# Substitutions in a minibinder designed against a DUF1493 family protein

The target was a bacterial DUF1493 family protein, or possibly one domain of it.

Target sequence: MDIDATVHGLIEKHFWKMDNDTSLSDGDHVVLPEDMNSFLNDYSESLNVYIESFNFRRYFPNTGIWVLPNAILPEYLKTDHHKPEPLTVQMFIESAKAGRWLYD

Starting binder sequence: DELNEAKPEWNKAKVEFYNLFQAHAFEILTNEKHLALYEKAMKVYDKAEKEGKQAQDEKDPEKLEESIKKLKELIAQFNKEREELEAELNN

Predicted complex (target, then binder):
């Protein structure tokens, strides 16, 4: 199985054609978090990639519920204070070649 | 091709609407007029999602072209609904 072609096939299945350096977490091709979750499940299953170290909020920070201060929210509702880190198609390709997520 | 151009356009429309909702969620959910506009937009959202999925699987070139045209029209309408909601939120 060609890993490059399989990753690009999954990208087209869930999104559209993208180049290896295209980011899904920022820039002109940012995708919705729920669509990223669907892609990740398919990617991990299809390519047997161990993604336990994938930190979802690193790339898709919670903006929170605007009305409440972070101090009183449960952890999963708290606002993240960092900008999204880039998440490129190339990162998925390299992680699939390694059999595990390489970027933590 | 035309579908690979329409899909990122649809995604951009969805992201813009998502960002609007996230910025104003409490006001939208607690104001009858804003909630009605939100629900109107979501009906267009459902149609555009369905049309996009149908276009992805369509083998007939004539039907594919028709589906892409419908999707582009729904994207334009969805953006119009977002703009109407945004205008009301800024009043």
């Amino acid at each position: 199985m060609d890993i490059d072609a399989t990753v690009h096939g999954l990208i087209e299945k869930h999104f559209w054609k993208m180049d290896n350096d295209t980011s899904l977490s920022d820039g002109d091709h940012v995708v919705l978090p729920e669509d990223m979750n669907s892609f990740l499940n398919d990617y991990s299953e299809s390519l047997n990639v161990y993604i336990e170290s994938f930190n979802f909020r690193r790339y898709f920070p919670n903006t929170g519920i605007w009305v409440l201060p972070n101090a009183i929210l449960p952890e999963y509702l708290k606002t993240d204070h960092h900008k999204p880190e880039p998440l490129t198609v190339q990162m998925f390709i390299e992680s699939a070649k390694a059999g595990r997520w390489l970027y933590d | 091709d035309e579908l690979n151009e329409a899909k990122p356009e649809w995604n951009k429309a969805k992201v813009e609407f998502y960002n609007l909702f996230q910025a104003h969620a409490f006001e939208i959910l607690t104001n009858e007029k804003h909630l009605a506009l939100y629900e109107k937009a979501m009906k267009v959202y459902d149609k555009a999602e369905k049309e996009g999925k149908q276009a992805q699987d369509e083998k007939d070139p004539e039907k594919l072209e028709e589906s892409i045209k419908k999707l582009k029209e729904l994207i334009a309408q969805f953006n119009k609904e977002r703009e109407e909601l945004e205008a009301e939120l800024n009043n």

All structures and binding outcomes described here were computed predictions, not experimental measurements.

## 1. Candidate 1

Changing binder K to Q at position 7, V to A at 15 and Y to F at 45 was expected to hurt greatly. No reliable pose emerged. In the starting design, K7 on helix 1 hydrogen-bonded to the backbone of target E12 and F15 and lay against target W16, while V15 rested on target L32. Shorter side chains may have weakened both anchors.

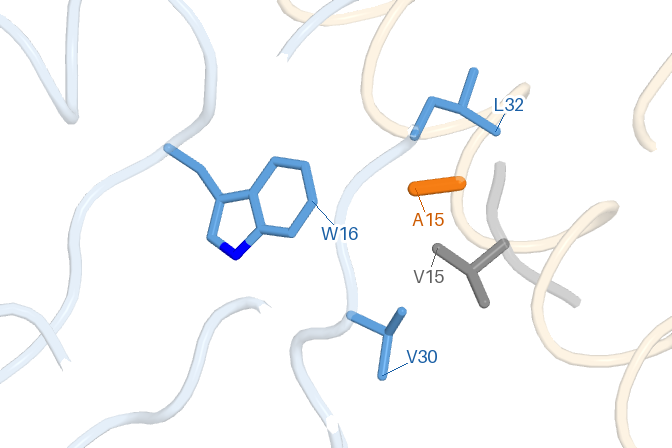
V to A at binder position 15 near target W16, V30 and L32, with the old side chain gray, the new one orange and target residues blue. Here and below, any dashes link polar atoms that lie close in one sampled model; the text goes by what most predictions agree on, which may be fewer bonds.

## 2. Candidate 2

On its own, N to R at binder position 11 was expected to hurt severely. N11 had packed against target W16 and hydrogen-bonded to the backbone of target V30. The candidate had no dependable pose, suggesting that long, charged arginine could not replace a compact amide there.

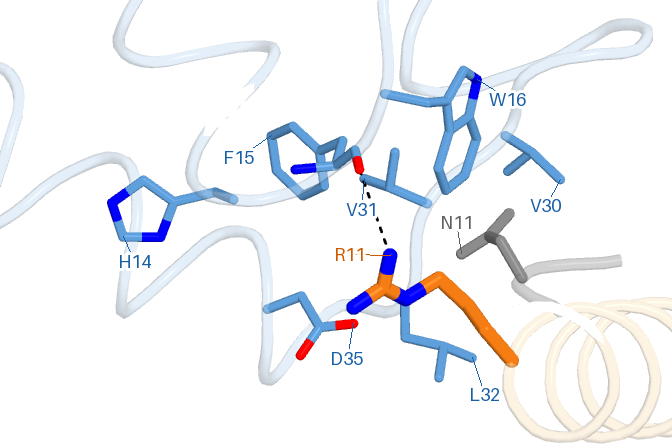
N to R at binder position 11, with target W16, V30 and L32.

## 3. Candidate 3

Binder K to F at position 7, V to F at 15 and Q to H at 56 were together expected to hurt badly. Placement became uncertain. Phenylalanine cannot make K7's side-chain hydrogen bonds and may have crowded target L32 at position 15. Q56, on helix 2, had only grazed target E12.

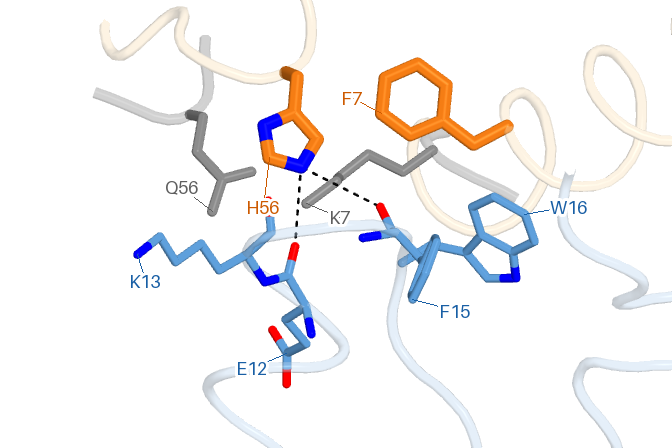
Binder K to F at position 7 and Q to H at 56, with target E12, K13, F15 and W16.

## 4. Candidate 4

The combination of binder K to M at position 7, N to L at 11 and K to R at 14 was expected to hurt greatly. No credible pose was found. K14 had packed against target L32 and formed a salt bridge with target D35. Arginine kept that charge, but methionine and leucine lacked the polar groups that had bonded to the target backbone.

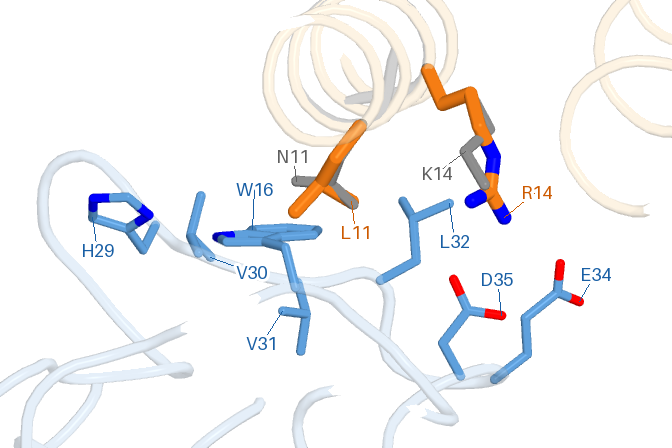
Binder N to L at position 11 and K to R at 14, overlaid on the earlier pose, with target W16, V30, L32 and D35.

## 5. Candidate 5

Binder Y to I at position 18, A to M at 23 and F to I at 26 were expected to hurt. The pose was unresolved. Of these helix 1 residues, only Y18 had steadily touched the target, at L32, so removing its ring was a plausible cause, though this candidate did not isolate it.

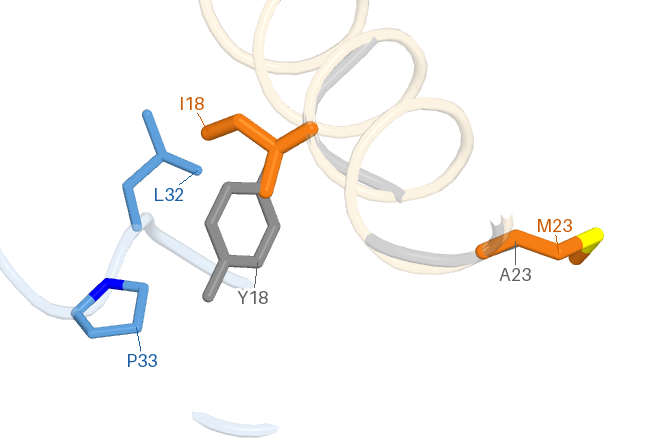
Binder Y to I at position 18 and A to M at 23, overlaid on the earlier pose, with target L32 and P33.

## 6. Candidate 6

On its own, P to E at binder position 8 was expected to help greatly, and this candidate became the running best. E8 kept proline's packing against target W16 and added a hydrogen bond to target H29. Removing a proline may also have steadied helix 1. Binder N4 now packed against target E12 and W16, although binder K7 lost its W16 contact and binder E49 approached the like-charged target D35.

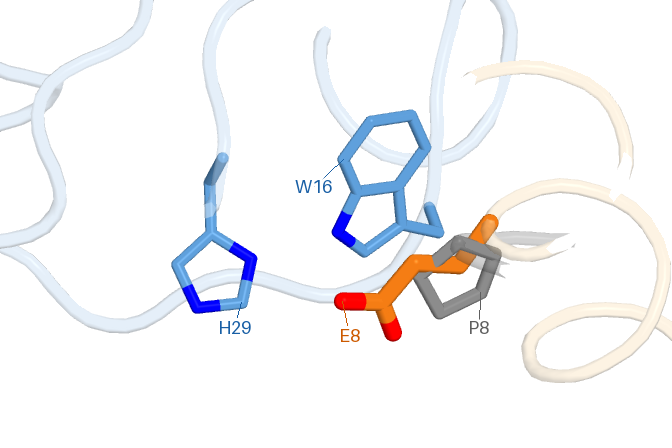
P to E at binder position 8, with target W16 and H29.

## 7. Candidate 7

With E8 carried forward, Q to K at binder position 54 was expected to make little difference and was not kept. Neither side chain at this helix 2 site steadily engaged the target.

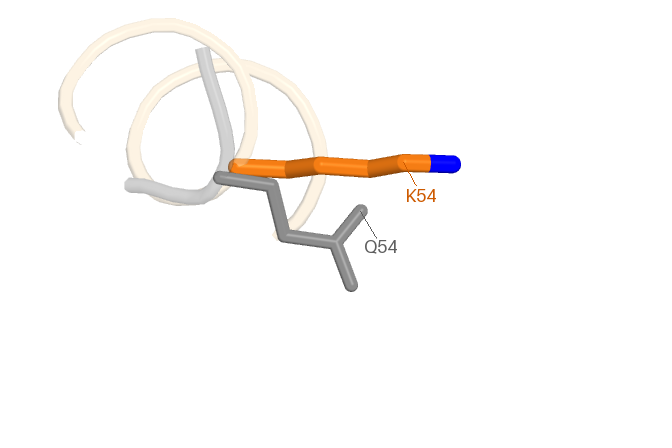
Q to K at binder position 54, with no target residue close enough to draw.

## 8. Candidate 8

Changing binder N to K at position 4, K to Q at 7 and E to D at 8 was expected to hurt severely. No reliable pose remained. In the running best, N4 hydrogen-bonded to target E12 and the backbone of target K17. The shorter Q7 and D8 may also have fallen short of their predecessors' partners.

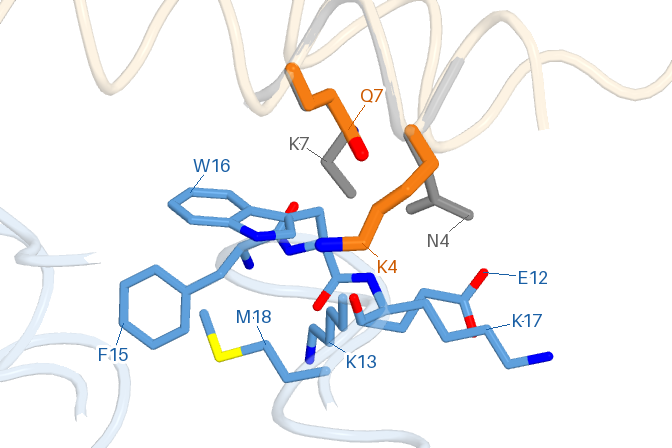
Binder N to K at position 4 and K to Q at 7, overlaid on the earlier pose, with target E12, F15, W16 and K17.

## 9. Candidate 9

E to K at binder position 65 was expected to leave binding about the same, and the running best stood. This helix 3 site had no lasting target contact with either charge.

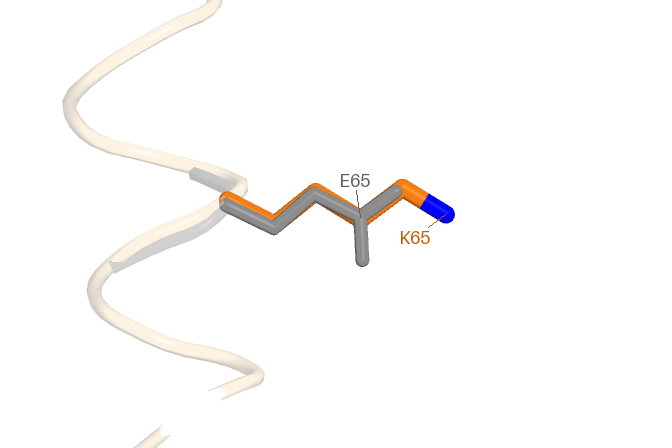
E to K at binder position 65, with no target residue close enough to draw.

## 10. Candidate 10

Binder N to E at position 4, K to M at 7 and Y to I at 18 were expected to hurt badly. The binder could not be placed with confidence. E4 may have repelled target E12, M7 lacked lysine's hydrogen-bond donor, and I18 lacked the ring that lay against target L32 and W66 in the running best.

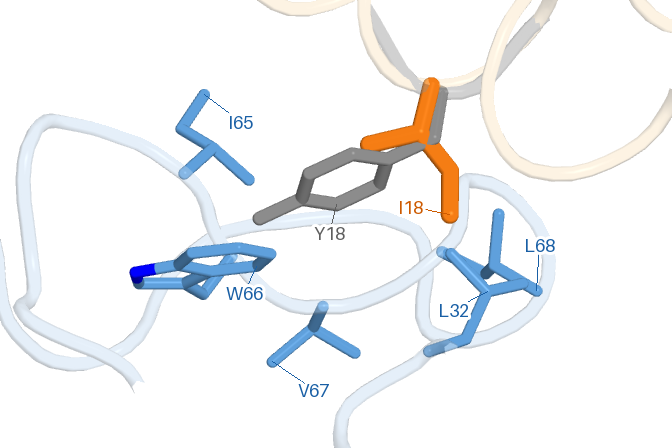
Y to I at binder position 18, overlaid on the earlier pose, with target L32, I65 and W66.

## 11. Candidate 11

Together, binder K to S at position 12, Y to L at 38 and Q to Y at 56 were expected to hurt. S12 lost a marginal contact with target D28, position 38 stayed free of steady contacts, and Y56 packed against target K13 as Q56 had. These small differences did not explain the decline.

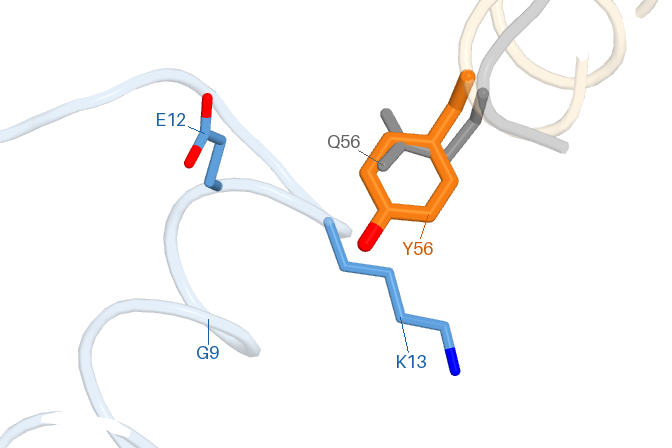
Q to Y at binder position 56, with target G9, E12 and K13.

## 12. Candidate 12

Changing binder F to Y at position 17, Y to L at 38 and Y to L at 45 was expected to hurt greatly. Among them, only Y45's faint contact with target E34 disappeared, too little to explain the result. Altered packing within the binder was one possibility.

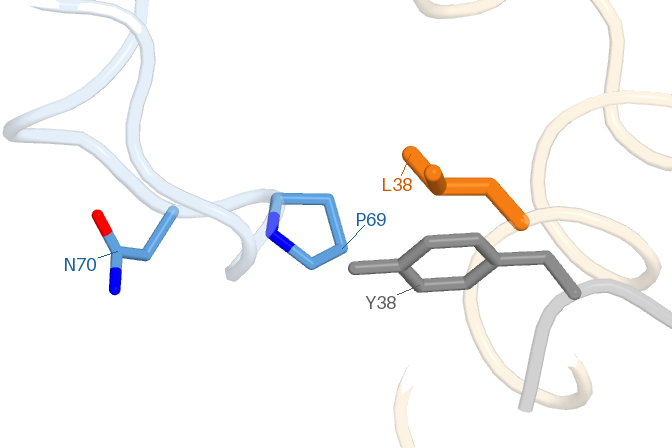
Y to L at binder position 38, with target P69 and N70.

## 13. Candidate 13

The single substitution Y to L at binder position 18 was expected to hurt severely. Leucine touched target G64, I65 and W66 but left target L32. Binder N4 also lost its hydrogen bond to the target K17 backbone, and binder E49 was no longer near target D35. The new contacts apparently could not replace tyrosine's packing across L32 and W66.

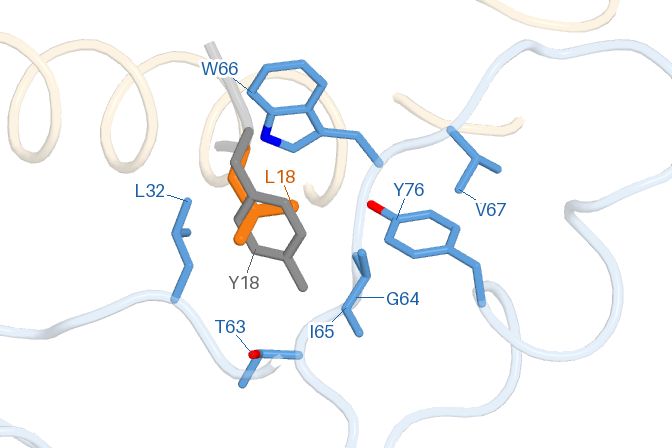
Y to L at binder position 18, with target L32, G64, I65 and W66.

## 14. Candidate 14

Binder W to L at position 10, E to P at 32 and A to G at 48 were expected to hurt. None of these sites steadily touched the target, yet the pose shifted, perhaps because proline and glycine disturbed helix 2. Binder K14 exchanged its salt bridge to target D35 for one to target E34, and binder N4 left target E12. Target K17 gained packing from N4 and a salt bridge from binder D1.

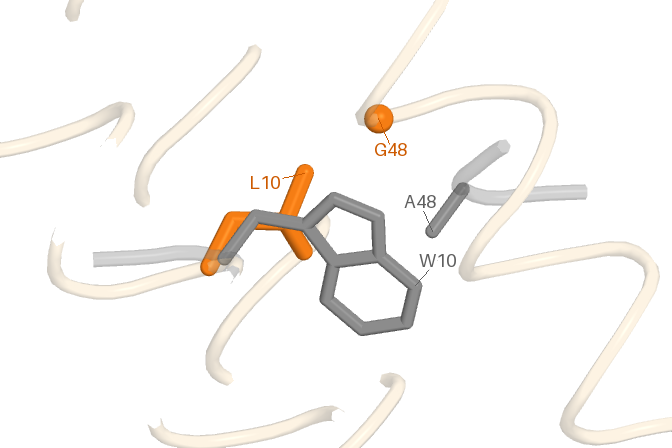
Binder W to L at position 10 and A to G at 48, with no target residue close enough to draw.

## 15. Candidate 15

Binder D to Y at position 1, K to L at 14 and Y to H at 45 were expected to hurt badly. No trustworthy pose emerged. D1 and Y45 had made little or no target contact, so the likeliest cause was L14's inability to form a salt bridge with target D35.

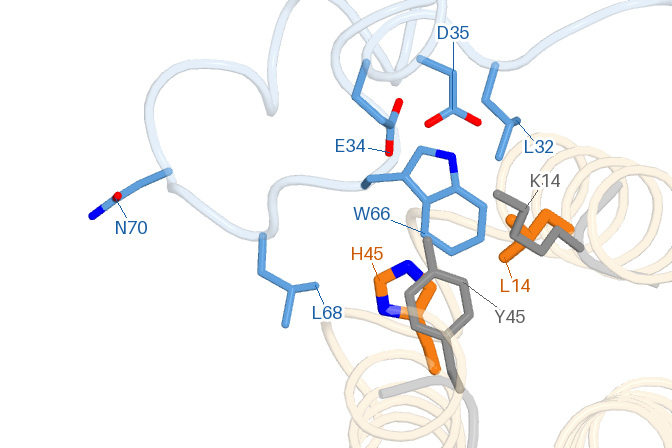
Binder K to L at position 14 and Y to H at 45, with target L32, E34 and D35.

## 16. Candidate 16

Changing binder N to H at position 4, E to Q at 8 and F to N at 21 was expected to hurt. H4 still packed against target E12 and W16, and Q8 against W16, but their predecessors' hydrogen bonds to target E12, K17 and H29 were gone. New packing of binder N21 and Y38 against target V67 apparently did not compensate.

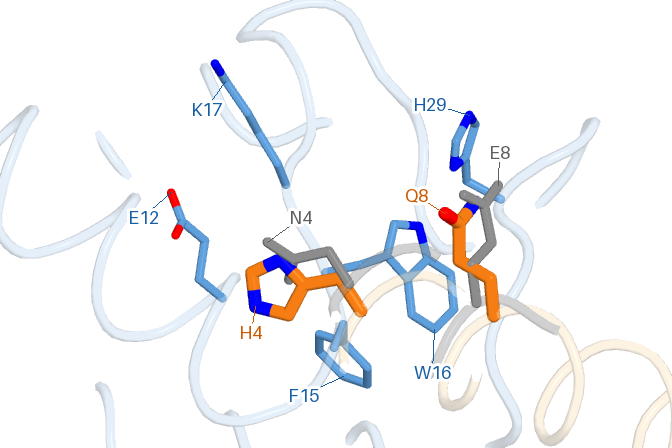
Binder N to H at position 4 and E to Q at 8, with target E12, W16, K17 and H29.

## 17. Candidate 17

Binder N to H at position 4, F to M at 21 and Y to W at 38 were also expected to hurt. M21 reached target W66 and W38 reached target P69, but H4 again packed without hydrogen bonding. The repeated loss suggested that asparagine's bonds mattered, though neither candidate tested H4 alone.

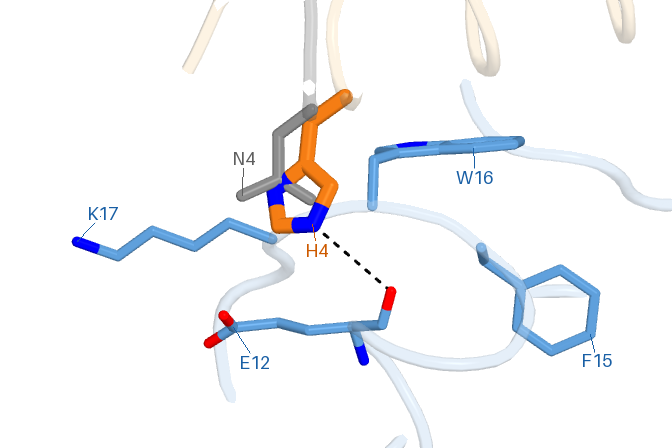
N to H at binder position 4, with target E12, F15, W16 and K17.

## 18. Candidate 18

On its own, Y to V at binder position 18 was expected to hurt greatly. Valine kept the contact with target W66 but lost target L32. Binder M42 gained packing against target L68, while binder N4 lost its bond to the target K17 backbone. As with leucine, a smaller aliphatic side chain seemed unable to span the patch.

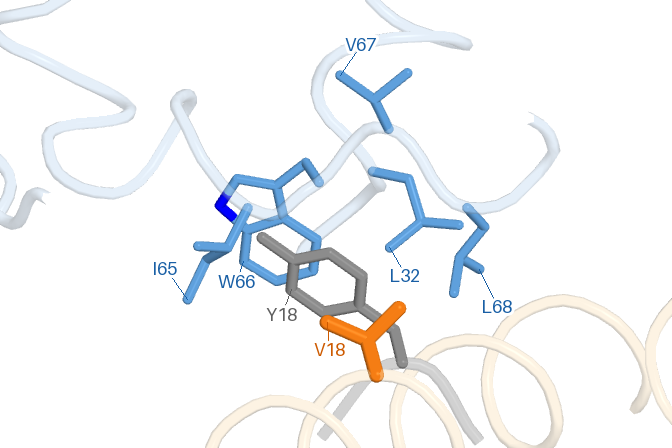
Y to V at binder position 18, with target L32, I65 and W66.

## 19. Candidate 19

Binder Y to R at position 45, G to A at 52 and F to H at 78 were together expected to help, giving a new running best. R45 formed a salt bridge with target E34, which tyrosine had only brushed. The pose shifted, bringing binder Y18 against target P33 and binder F26 against target V67. A52 and H78 made no steady target contact, although alanine may have stabilized helix 2. No candidate separated these contributions.

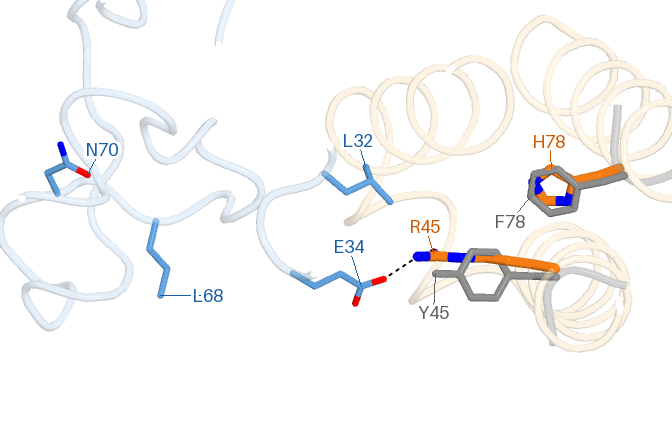
Binder Y to R at position 45 and F to H at 78, with target L32, E34, L68 and N70.

## Final design and target preferences

The best design overall was candidate 19, carrying E8, R45, A52 and H78. Its interface was confidently modelled, and its predicted binding was far better than that of the starting design.

Final binder sequence: DELNEAKEEWNKAKVEFYNLFQAHAFEILTNEKHLALYEKAMKVRDKAEKEAKQAQDEKDPEKLEESIKKLKELIAQHNKEREELEAELNN

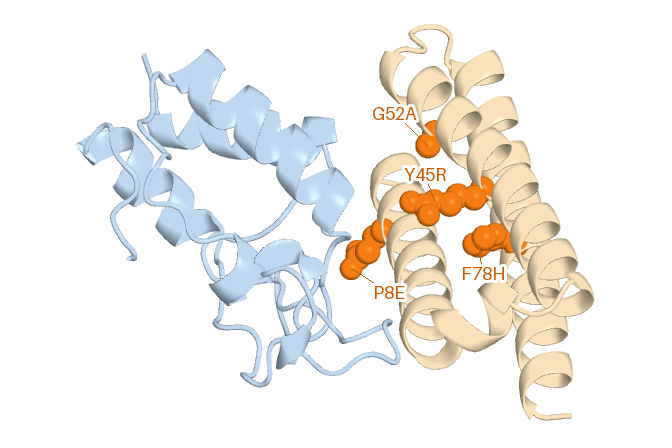
The final complex, with the target pale blue, the binder pale orange and side chains that differ from the start as orange spheres.

The predictions favored an interface carried by binder helix 1. Around target W16, they favored polar side chains able to hydrogen-bond: binder N4 to target E12 and the K17 backbone, K7 to the target E12 and F15 backbone, E8 to target H29, and compact N11 to the target V30 backbone. Target L32 was covered by binder K14, V15 and the ring of Y18. Further along, binder Q22 hydrogen-bonded to target T63, and binder Q22, A25 and F26 covered the hydrophobic patch at target I65 and V67. Positive charges at binder positions 14 and 45 complemented target D35 and E34.

The residues the predictions most clearly disfavored, each shown by a single substitution, were proline at binder position 8, arginine at 11, and leucine or valine at 18. Combined substitutions also argued, less directly, against replacing binder N4, K7, K14 or V15, and against trading hydrogen bonds for extra peripheral packing.